# Filling a greasy groove beside two arginines: a nanobody against an alanine racemase domain

The target is the C-terminal domain of an alanine racemase from Bacteroidota, and the binder is a nanobody. The site poses a mixed chemical problem. Target residues F67, I73, I83, M88, I91 and V95 offer greasy surface, and Y85 adds a broad aromatic face. Close by are charged groups: D69 and E86 are acidic, while R94 and R97 are basic. A good binder has to bury nonpolar side chains without leaving those charges and the exposed backbone unsatisfied.

Target sequence: MLQRPSVIATVRIGYADGYPRQLGNGIGHMWLHGQTAPVVGNVCMDMTMLDVTDLPAVQPGDGVEVFGDHISIQQVASWCHTITYEIMTGISQRVKRVYVEAE

Starting nanobody: QVQLVESGGGLVQAGGSLRLSCAASGSSFSTNAMGWYRQAPGKERELVAAIDDLGGTEYADSVKGRFTISRDNAKNTVYLQMNSLKPEDTAVYYCNFKALTKRYGDYYIDEYWGKGTPVTVSS

Structure prediction before any mutation:
């Protein structure tokens, strides 16, 4: 199968931080550089991978929005087929800032 | 700071009904959700019902078909209509309020609890 070259970014948020496991394999998306990037692979305990192939300027240290102004928490709940109450229950009181990792 | 005031608890015979109310006072929030928990003596606190700001609801299996959660956003109030009550429903019922807020560039899940309203269902 012919595939385009992929650029993968790792971000330090996983299901231990309250990011739902259901969002793996392209279901969840995060926001950076003015557009969304899909989650690829499984949501791991402490990290998640994004396909940033269509975002060629992504660099380590770039901020990533998991939810907020562009990806609403209601959208996250919808991807999980649940209500926002459930999503909020799984998240720490201070929502973790997320950045693209080196490598 | 948000304050939660619960009402509507009391003593009722099995098969009866009660309506709990929880009024939230304080700042408006852009995204919020409300829920009811209960805690019987010797048991852990358990979620009974929850409702989000878009009207989505969830219920514990033990109360489905008997309890209905609703909200009046204008009054910032959540209700729990409890029908066909059983002695097993005897507990202190607590209102819970969760809000997503943005402070200093960070997002927070602020959580508030009521003091509880006792419900006793006699056989």
């Amino acid at each position: 199968m012919l595939q385009r070259p992929s650029v993968i970014a790792t971000v330090r948020i996983g299901y231990a931080d309250g990011y739902p496991r259901q969002l793996g394999n392209g279901i969840g998306h995060m926001w950076l550089h003015g557009q969304t990037a899909p989650v690829v692979g499984n949501v791991c305990m402490d990290m998640t991978m994004l396909d940033v192939t269509d975002l060629p300027a992504v660099q380590p240290g770039d901020g990533v929005e998991v939810f907020g102004d562009h990806i609403s928490i209601q959208q996250v709940a919808s991807w999980c087929h649940t209500i926002t109450y459930e999503i909020m229950t799984g998240i720490s009181q201070r929502v973790k800032r997320v950045y693209v990792e080196a490598e | 700071q948000v304050q939660l005031v619960e009402s509507g608890g009391g003593l009722v015979q099995a098969g009866g009904s009660l309506r709990l109310s929880c009024a939230a006072s304080g700042s408006s929030f852009s995204t919020n959700a409300m829920g009811w928990y209960r805690q019987a003596p010797g048991k852990e606190r358990e979620l009974v019902a929850a409702i989000d700001d878009l009207g989505g609801t969830e219920y514990a299996d033990s109360v489905k078909g008997r309890f209905t959660i609703s909200r009046d956003n204008a009054k910032n109030t959540v209700y729990l209509q409890m029908n066909s009550l059983k002695p097993e429903d005897t507990a202190v019922y607590y209102c819970n309020f969760k809000a997503l807020t943005k402070r200093y560039g960070d997002y927070y899940i602020d959580e508030y609890w009521g003091k509880g309203t006792p419900v006793t269902v006699s056989s």

Both chains are numbered sequentially as shown. The complexes were modelled and the binding outcomes predicted from them; nothing here was measured.

In the starting model, CDR1 and CDR2 of the binder surrounded target Y85 and reached I83 and Q74. CDR3 did most of the remaining work: L100 sat against F67 and I73, K102 paired with D69, D106 paired with R94 and R97, and I109 met M88. Each design below was built on the parent, meaning the best design up to that point.

## 1. D106Q

This mutation swapped an acid for its neutral, slightly longer relative late in the binder's CDR3. I'd call D106Q neutral for binding the target, as predicted, and the parent stayed as it was. D106 had formed salt bridges with target R94 and R97. Q106 gave those up, but lay against R94 and hydrogen-bonded to the backbone of V95, while the backbone of binder G105 picked up a hydrogen bond to R97. The new polar contacts probably offset the lost charge pairing.

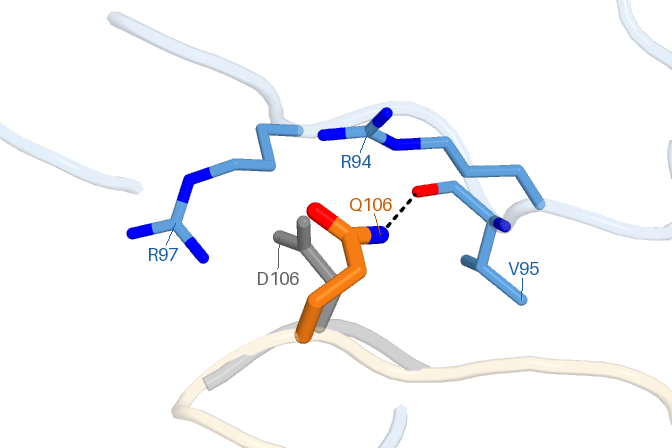
D106Q in close-up, with the old side chain in gray, the new one in orange and target residues R94, V95 and R97 in blue. Here and below, any dashes link polar atoms that lie close in one sampled model; some don't hold up in repeat predictions, and the text doesn't count them.

## 2. L100R

Here a greasy residue in the middle of CDR3 became a long, positively charged one. L100R is likely a setback, and a large one by prediction, so the parent was kept. L100 had nestled against target F67 and I73. With R100, the model no longer settled on a reliable placement for the binder, so there are no new contacts to read. The likely reason is that a charged side chain is costly to bury against two nonpolar ones.

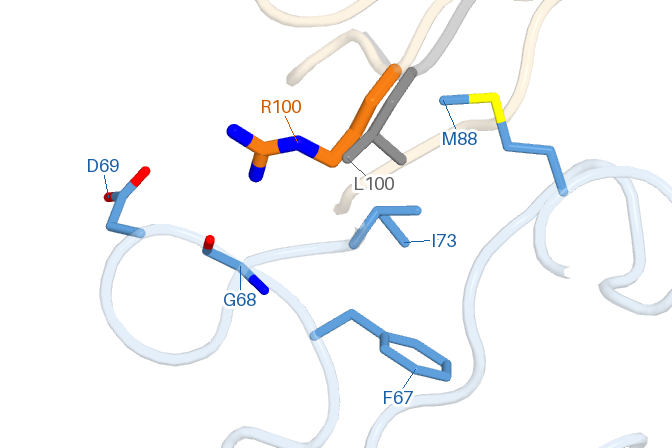
L100R in close-up, with target residues F67, G68, D69, I73 and M88.

## 3. Y104R

Position 104 lies in CDR3, at the margin of the interface. The likely effect of Y104R is that binding gets neither stronger nor weaker, and the parent did not change. Y104 had only grazed target R97, and R104 did the same. An arginine facing an arginine might be expected to repel, but at so slight a contact neither the lost aromatic ring nor the added charge seems to have mattered much.

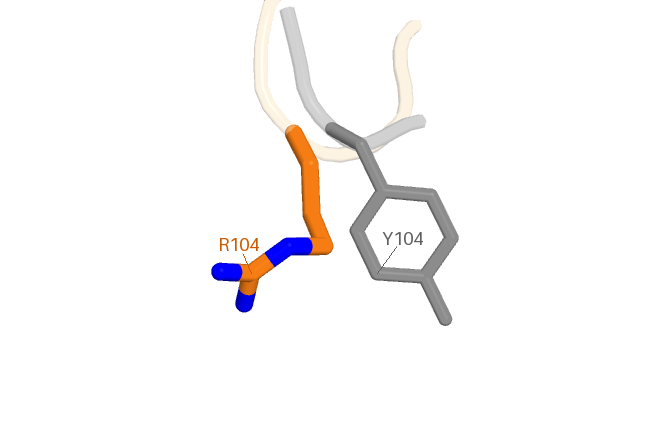
Y104R in close-up, where no target residue is close enough to be drawn.

## 4. F29Y, Y104R, D106Q and Y107Q

This design combined one CDR1 mutation, F29Y, with three in CDR3. Relative to the parent, the set makes the interaction with the target much stronger by prediction, and it became the new parent.

Residue 29 had no steady target contact before or after, and 104 stayed peripheral. Q106 now hydrogen-bonded to both R94 and R97, as well as to the backbone of V95. Y107 had touched G68 and V95 and hydrogen-bonded to D69; Q107 instead lay against F67 and V95 and hydrogen-bonded to the backbone of F67. The backbone pairing between 107 and V95 survived.

Y104R and D106Q had each looked neutral alone, so the gain probably came from F29Y, Y107Q or the combination. Nothing here separates those possibilities.

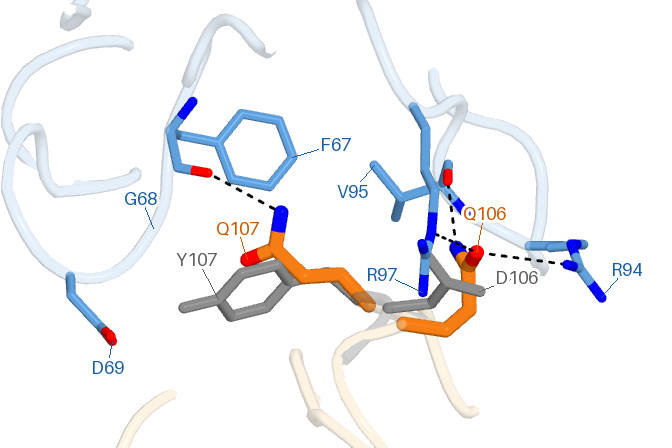
Y107Q and D106Q in close-up, with target residues F67, G68, D69, R94, V95 and R97.

## 5. T31F, K98F, Q106D and Q107Y

Two of these mutations put phenylalanine into CDR1 and CDR3; the other two restored the starting residues at 106 and 107. As for the four together, the binder is predicted to end up binding far worse, and the parent stood.

In the parent, T31 lightly touched I73, Q74 and M88, K98 lay along Y85, M88 and T89, and Q106 and Q107 held the polar network just described. The model gave no dependable pose for the new combination, so the fate of those contacts is unknown. Several useful contacts were put at risk at once, and this design alone cannot say which change did the damage.

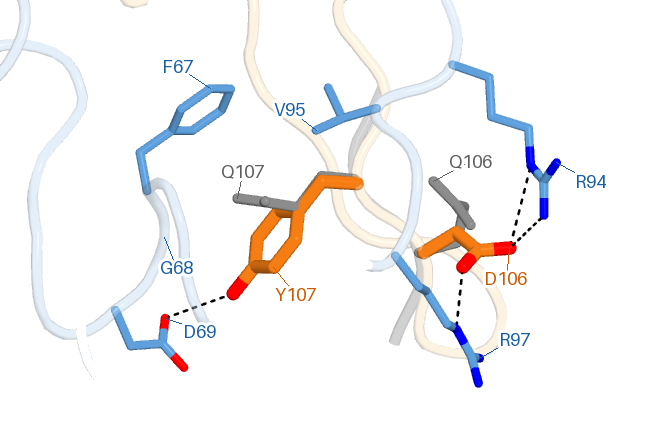
Q107Y and Q106D in close-up, with target residues F67, G68, D69, R94, V95 and R97.

## 6. L100F

This mutation returned to the greasy CDR3 position and kept it nonpolar, but made it larger and aromatic. Binding-wise, the L100F variant is predicted to be impaired, and the parent was retained. L100 had touched both F67 and I73. F100 kept F67 but lost I73, and neighboring Q107 lost its own contact with F67. The bulkier ring probably fits this spot less well than leucine does, even though its polarity is suitable.

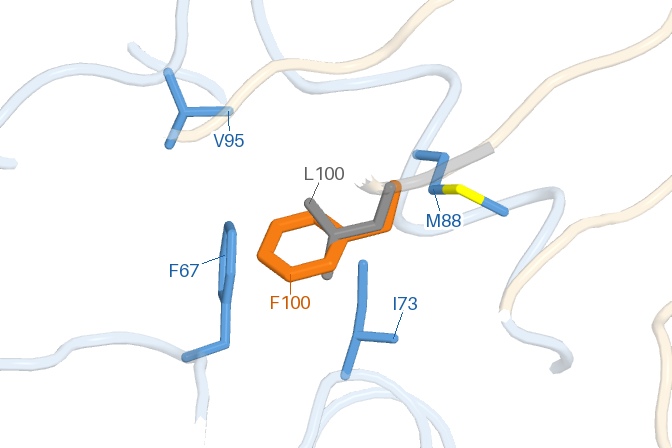
L100F in close-up, with target residues F67, I73, M88 and V95.

## 7. G35E, G56A, G105L and E111S

Three glycines, one in each CDR, gained side chains, while E111 in CDR3 was trimmed to serine. I'd call this set a loser for binding the target, by a wide predicted margin, and the parent remained in place. G35 had sat lightly beside Y85, G56 beside I83 and E111 beside Q93, while the backbone of G105 hydrogen-bonded to R97. No trustworthy pose emerged for the variant. Added bulk at the glycines may have been hard to accommodate, but the four effects cannot be untangled.

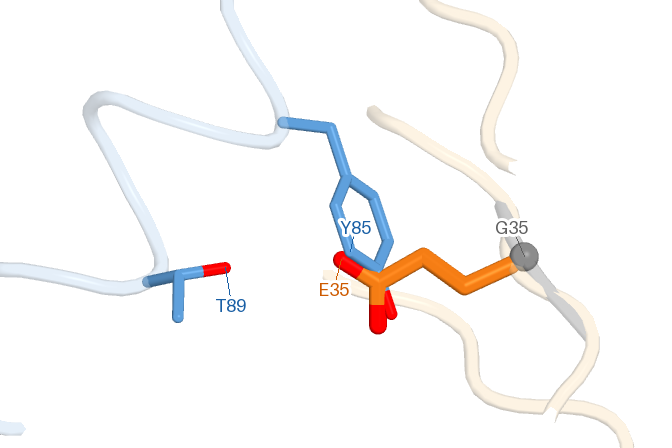
G35E in close-up, with the variant laid onto the earlier design's pose and target residues Y85 and T89.

## 8. Q106D

This mutation alone put the original acid back at position 106. Q106D is likely a setback, again a large one by prediction, and the parent was unchanged. D106 regained its salt bridges with R94 and R97, and the backbone of R104 added a hydrogen bond to R97. In exchange, the hydrogen bond to the V95 backbone disappeared, Q107 came off F67, and I109 came off V95.

Aspartate and glutamine had looked equivalent in the starting nanobody, so charge alone does not explain this result. In the newer parent, the surrounding contacts lost with glutamine probably matter more than the salt bridges gained.

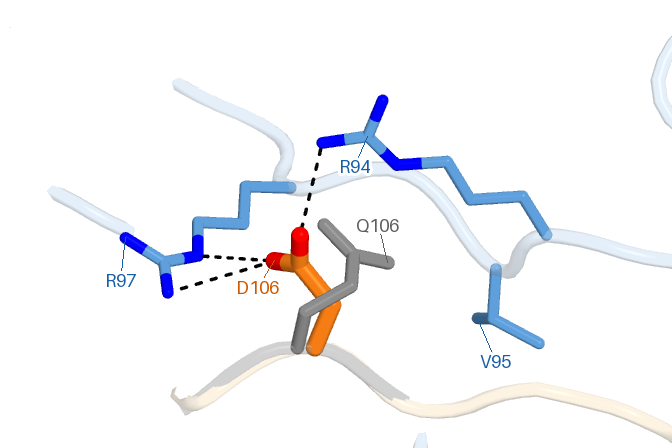
Q106D in close-up, with target residues R94, V95 and R97.

## 9. I109S

Near the end of CDR3, a branched greasy residue became a small polar one. The likely effect of I109S is that binding gets much weaker, so the parent carried on. I109 had filled a nonpolar patch made by target M88, I91 and V95, and its backbone paired with that of Q93. The variant had no well-defined pose. Serine is too small and too polar to replace that greasy contact, which probably accounts for the loss.

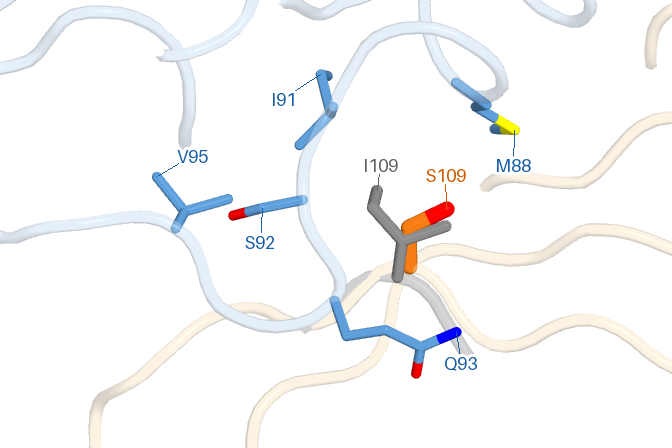
I109S in close-up, with target residues M88, I91, S92, Q93 and V95.

## 10. T31L, G35F, I109L and E111T

This design enlarged two CDR1 positions, T31 and G35, and altered two in CDR3. Relative to the parent, the set makes the interaction with the target much weaker by prediction, and it was not carried forward. T31 and G35 had made only light contacts, the latter with Y85, whereas I109 was a central greasy contact and E111 brushed Q93. The binder could not be placed with confidence. A phenylalanine at 35 may be too large beside Y85, but the grouped changes leave that open.

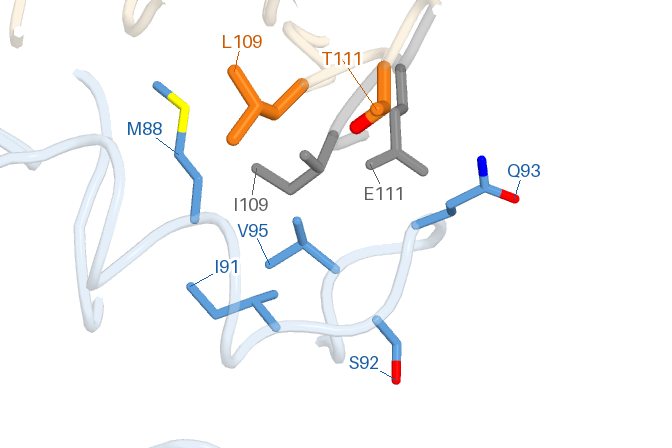
I109L and E111T in close-up, with the variant laid onto the earlier design's pose and target residues M88, I91, S92, Q93 and V95.

## 11. L100I

Leucine and isoleucine have the same atoms and the same greasy character; only the branching differs. As for L100I, the binder is predicted to end up binding far worse, and the parent kept its leucine. L100 had contacted F67 and I73, but the variant yielded no firm pose, so the model does not show what became of them. Shape rather than polarity is the likely issue, though the size of the drop is surprising for so small a change.

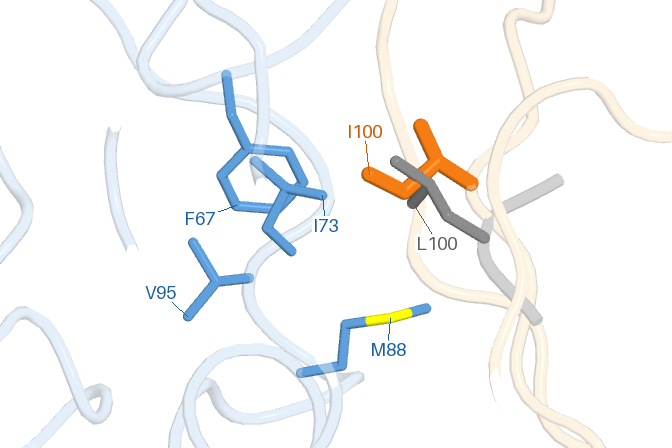
L100I in close-up, with target residues F67, I73, M88 and V95.

## 12. A50V

A50 lies in CDR2, where its small side chain rested against target Y85. Binding-wise, the A50V variant is predicted to be badly impaired, and the parent was left alone. Valine is also nonpolar, so the character of the contact should have suited the tyrosine ring. It is bulkier, however, and the model lost its confident placement. The space beside Y85 is probably too tight here for the extra carbons.

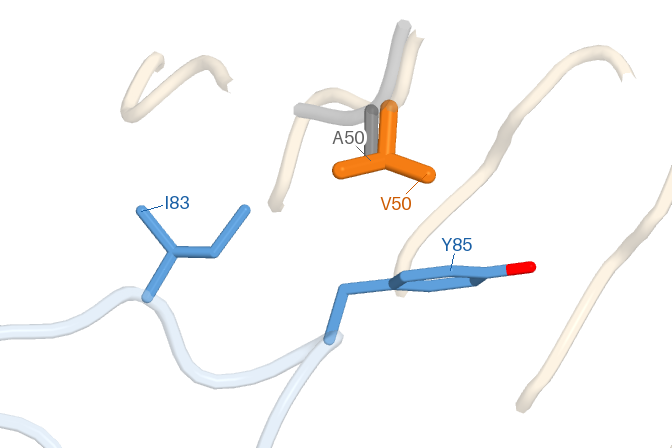
A50V in close-up, with target residues I83 and Y85.

## 13. E58I

This CDR2 mutation replaced an acid with a greasy side chain. I'd call E58I a winner for binding the target, on the model's prediction, and it became the new parent. E58 had hydrogen-bonded to T82 and lain against I83, but it also sat near E86, another negative charge. I58 kept I83 and now rested against E86 as well. The cost was the T82 hydrogen bond and, elsewhere, the one from Y37 to Y85. Relief from the like-charge clash, with a better match to I83, probably outweighed those losses.

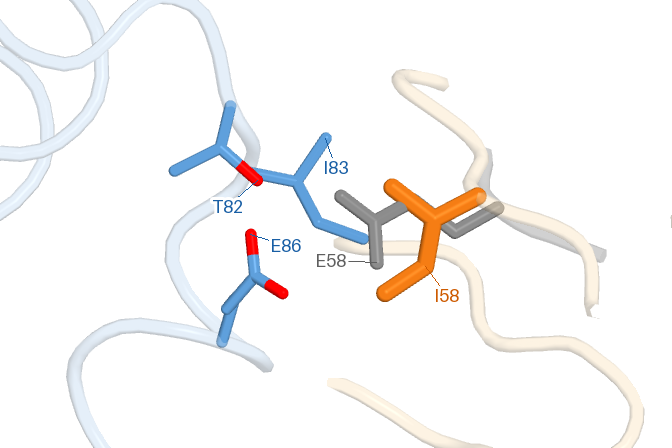
E58I in close-up, with target residues T82, I83 and E86.

## 14. G35A

This mutation added a single methyl group in CDR1. G35A is likely an improvement, and it was carried forward as the parent. G35 had only skimmed Y85; A35 made a proper contact with it, and binder Y37 recovered its hydrogen bond to the same tyrosine. A small nonpolar group probably fills a little space against the ring without crowding it.

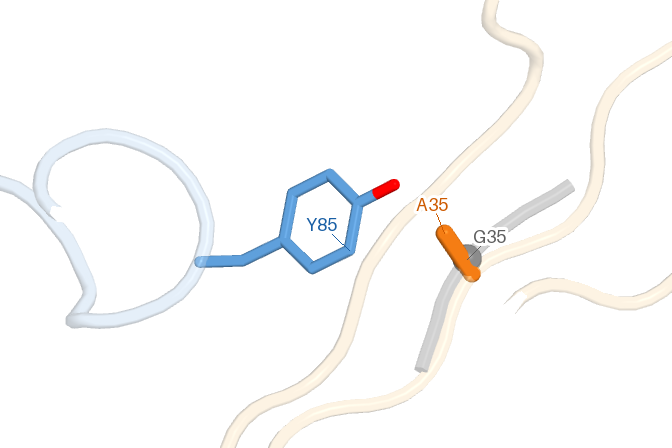
G35A in close-up, with target residue Y85.

## 15. I109L

This mutation tested the greasy CDR3 position with a side chain of equal size but different branching. The likely effect of I109L is that binding gets weaker, so the parent kept isoleucine. L109 still met M88 and I91 and preserved the backbone pairing with Q93, but it exchanged V95 for the side chain of Q93. L100 gained M88, while I58 lost E86. Trading a nonpolar neighbor for a polar one is a plausible reason for the decline.

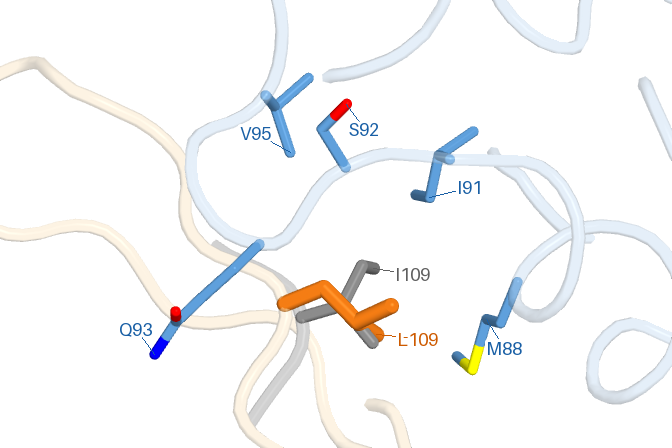
I109L in close-up, with target residues M88, I91, S92, Q93 and V95.

## 16. A50R, D52F, K98F and Q107I

Two CDR2 and two CDR3 residues changed here, all of them in direct contact with the target. Relative to the parent, the set makes the interaction with the target much weaker by prediction, and the parent held. A50 had lain against Y85; D52 had touched I83 and hydrogen-bonded to the backbone of T84; K98 had spanned Y85, M88 and T89; and Q107 had hydrogen-bonded to the backbone of F67. No pose could be trusted afterwards. Phenylalanine and isoleucine cannot replace side-chain hydrogen bonds, which may have contributed, but no single mutation can be blamed.

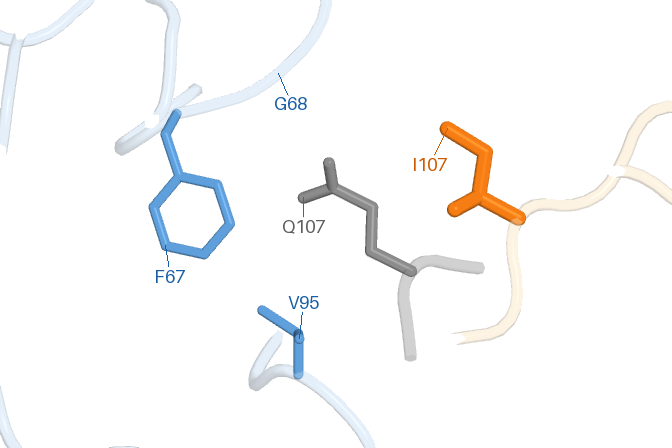
Q107I in close-up, with the variant laid onto the earlier design's pose and target residues F67, G68 and V95.

## 17. L100G

This mutation removed the side chain at position 100 altogether. As for L100G, the binder is predicted to end up binding far worse, and the parent stayed put. Glycine has nothing to set against F67 and I73, and the modelled complex lost its definition. The missing greasy contact is the probable cause, perhaps with added loop flexibility.

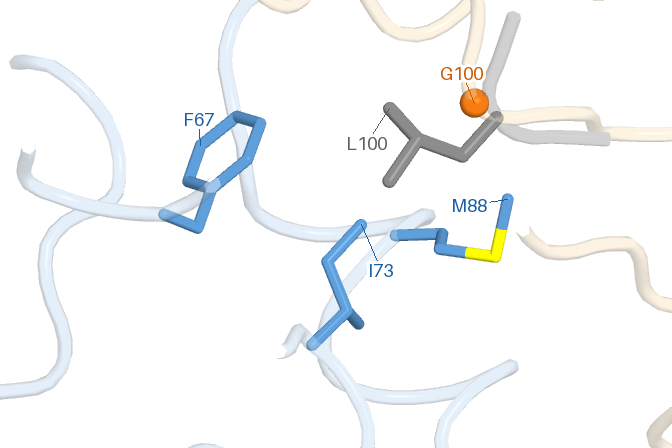
L100G in close-up, with target residues F67, I73 and M88.

## 18. K98L

The last mutation replaced a CDR3 lysine with a greasy residue of similar reach. Binding-wise, the K98L variant is predicted to be severely impaired, so the parent was not replaced. L98 still lay against Y85 and M88 but lost T89. Farther away, Q106 lost its contacts with R94 and the V95 backbone. Losing lysine's charge and polarity probably hurts here, though the contacts do not show how the change reached Q106.

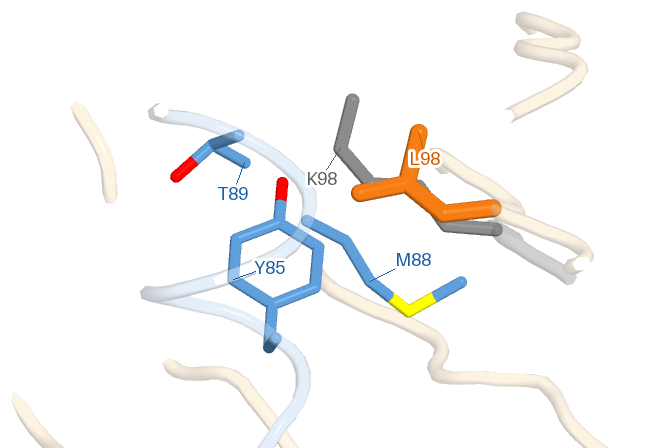
K98L in close-up, with target residues Y85, M88 and T89.

## The final design

The overall best was design 14, which carries F29Y, G35A, E58I, Y104R, D106Q and Y107Q. Its predicted binding is far stronger than that of the starting nanobody, and its modelled interface is confident.

Final nanobody: QVQLVESGGGLVQAGGSLRLSCAASGSSYSTNAMAWYRQAPGKERELVAAIDDLGGTIYADSVKGRFTISRDNAKNTVYLQMNSLKPEDTAVYYCNFKALTKRRGQQYIDEYWGKGTPVTVSS

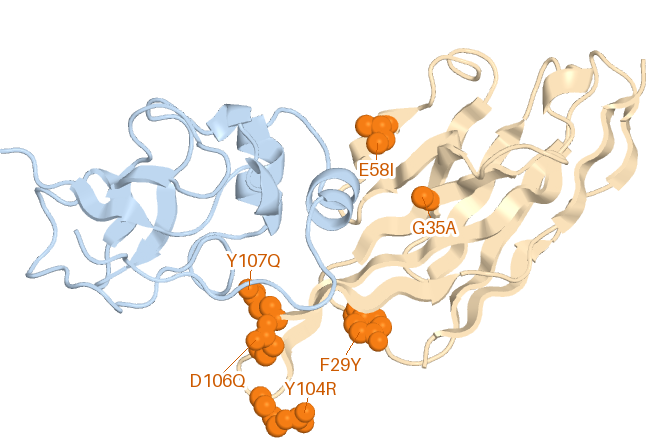
The whole final complex, with the target in pale blue, the binder in pale orange and the side chains that differ from the start as orange spheres.

## What this target wants from a binder

The predictions favor a CDR3 with two precisely shaped greasy anchors. Position 100, against F67 and I73, wants leucine: arginine, glycine, isoleucine and phenylalanine were all predicted to be worse, phenylalanine least severely. Position 109, against M88, I91 and V95, wants isoleucine; leucine cost something and serine far more. At both, being nonpolar was not enough.

Around Y85, the predictions favor small nonpolar side chains. Alanine suited position 35 better than glycine, and alanine suited position 50 much better than valine. Larger residues at 35 appeared only in failed groups, so they remain unproven rather than excluded. K98 is best kept, since leucine did badly; phenylalanine there was tried only in combinations.

Next to I83 and E86, position 58 favors a greasy side chain over an acid. Near the arginines, glutamine at 106 was strongly preferred in the improved nanobody, although it merely matched aspartate in the original. Glutamine at 107 arrived with a large gain, but its own share was never isolated. Position 104 seems tolerant.

The things to avoid are charge or missing bulk at the greasy anchors, extra bulk at position 50, and a negative charge facing E86. It is also unwise to assume that a salt bridge to R94 and R97 will beat a well-placed neutral side chain. D52 and K102 make sensible polar contacts, with the T84 backbone and D69 respectively, but neither was tested alone, so keeping them is a cautious choice rather than a demonstrated need.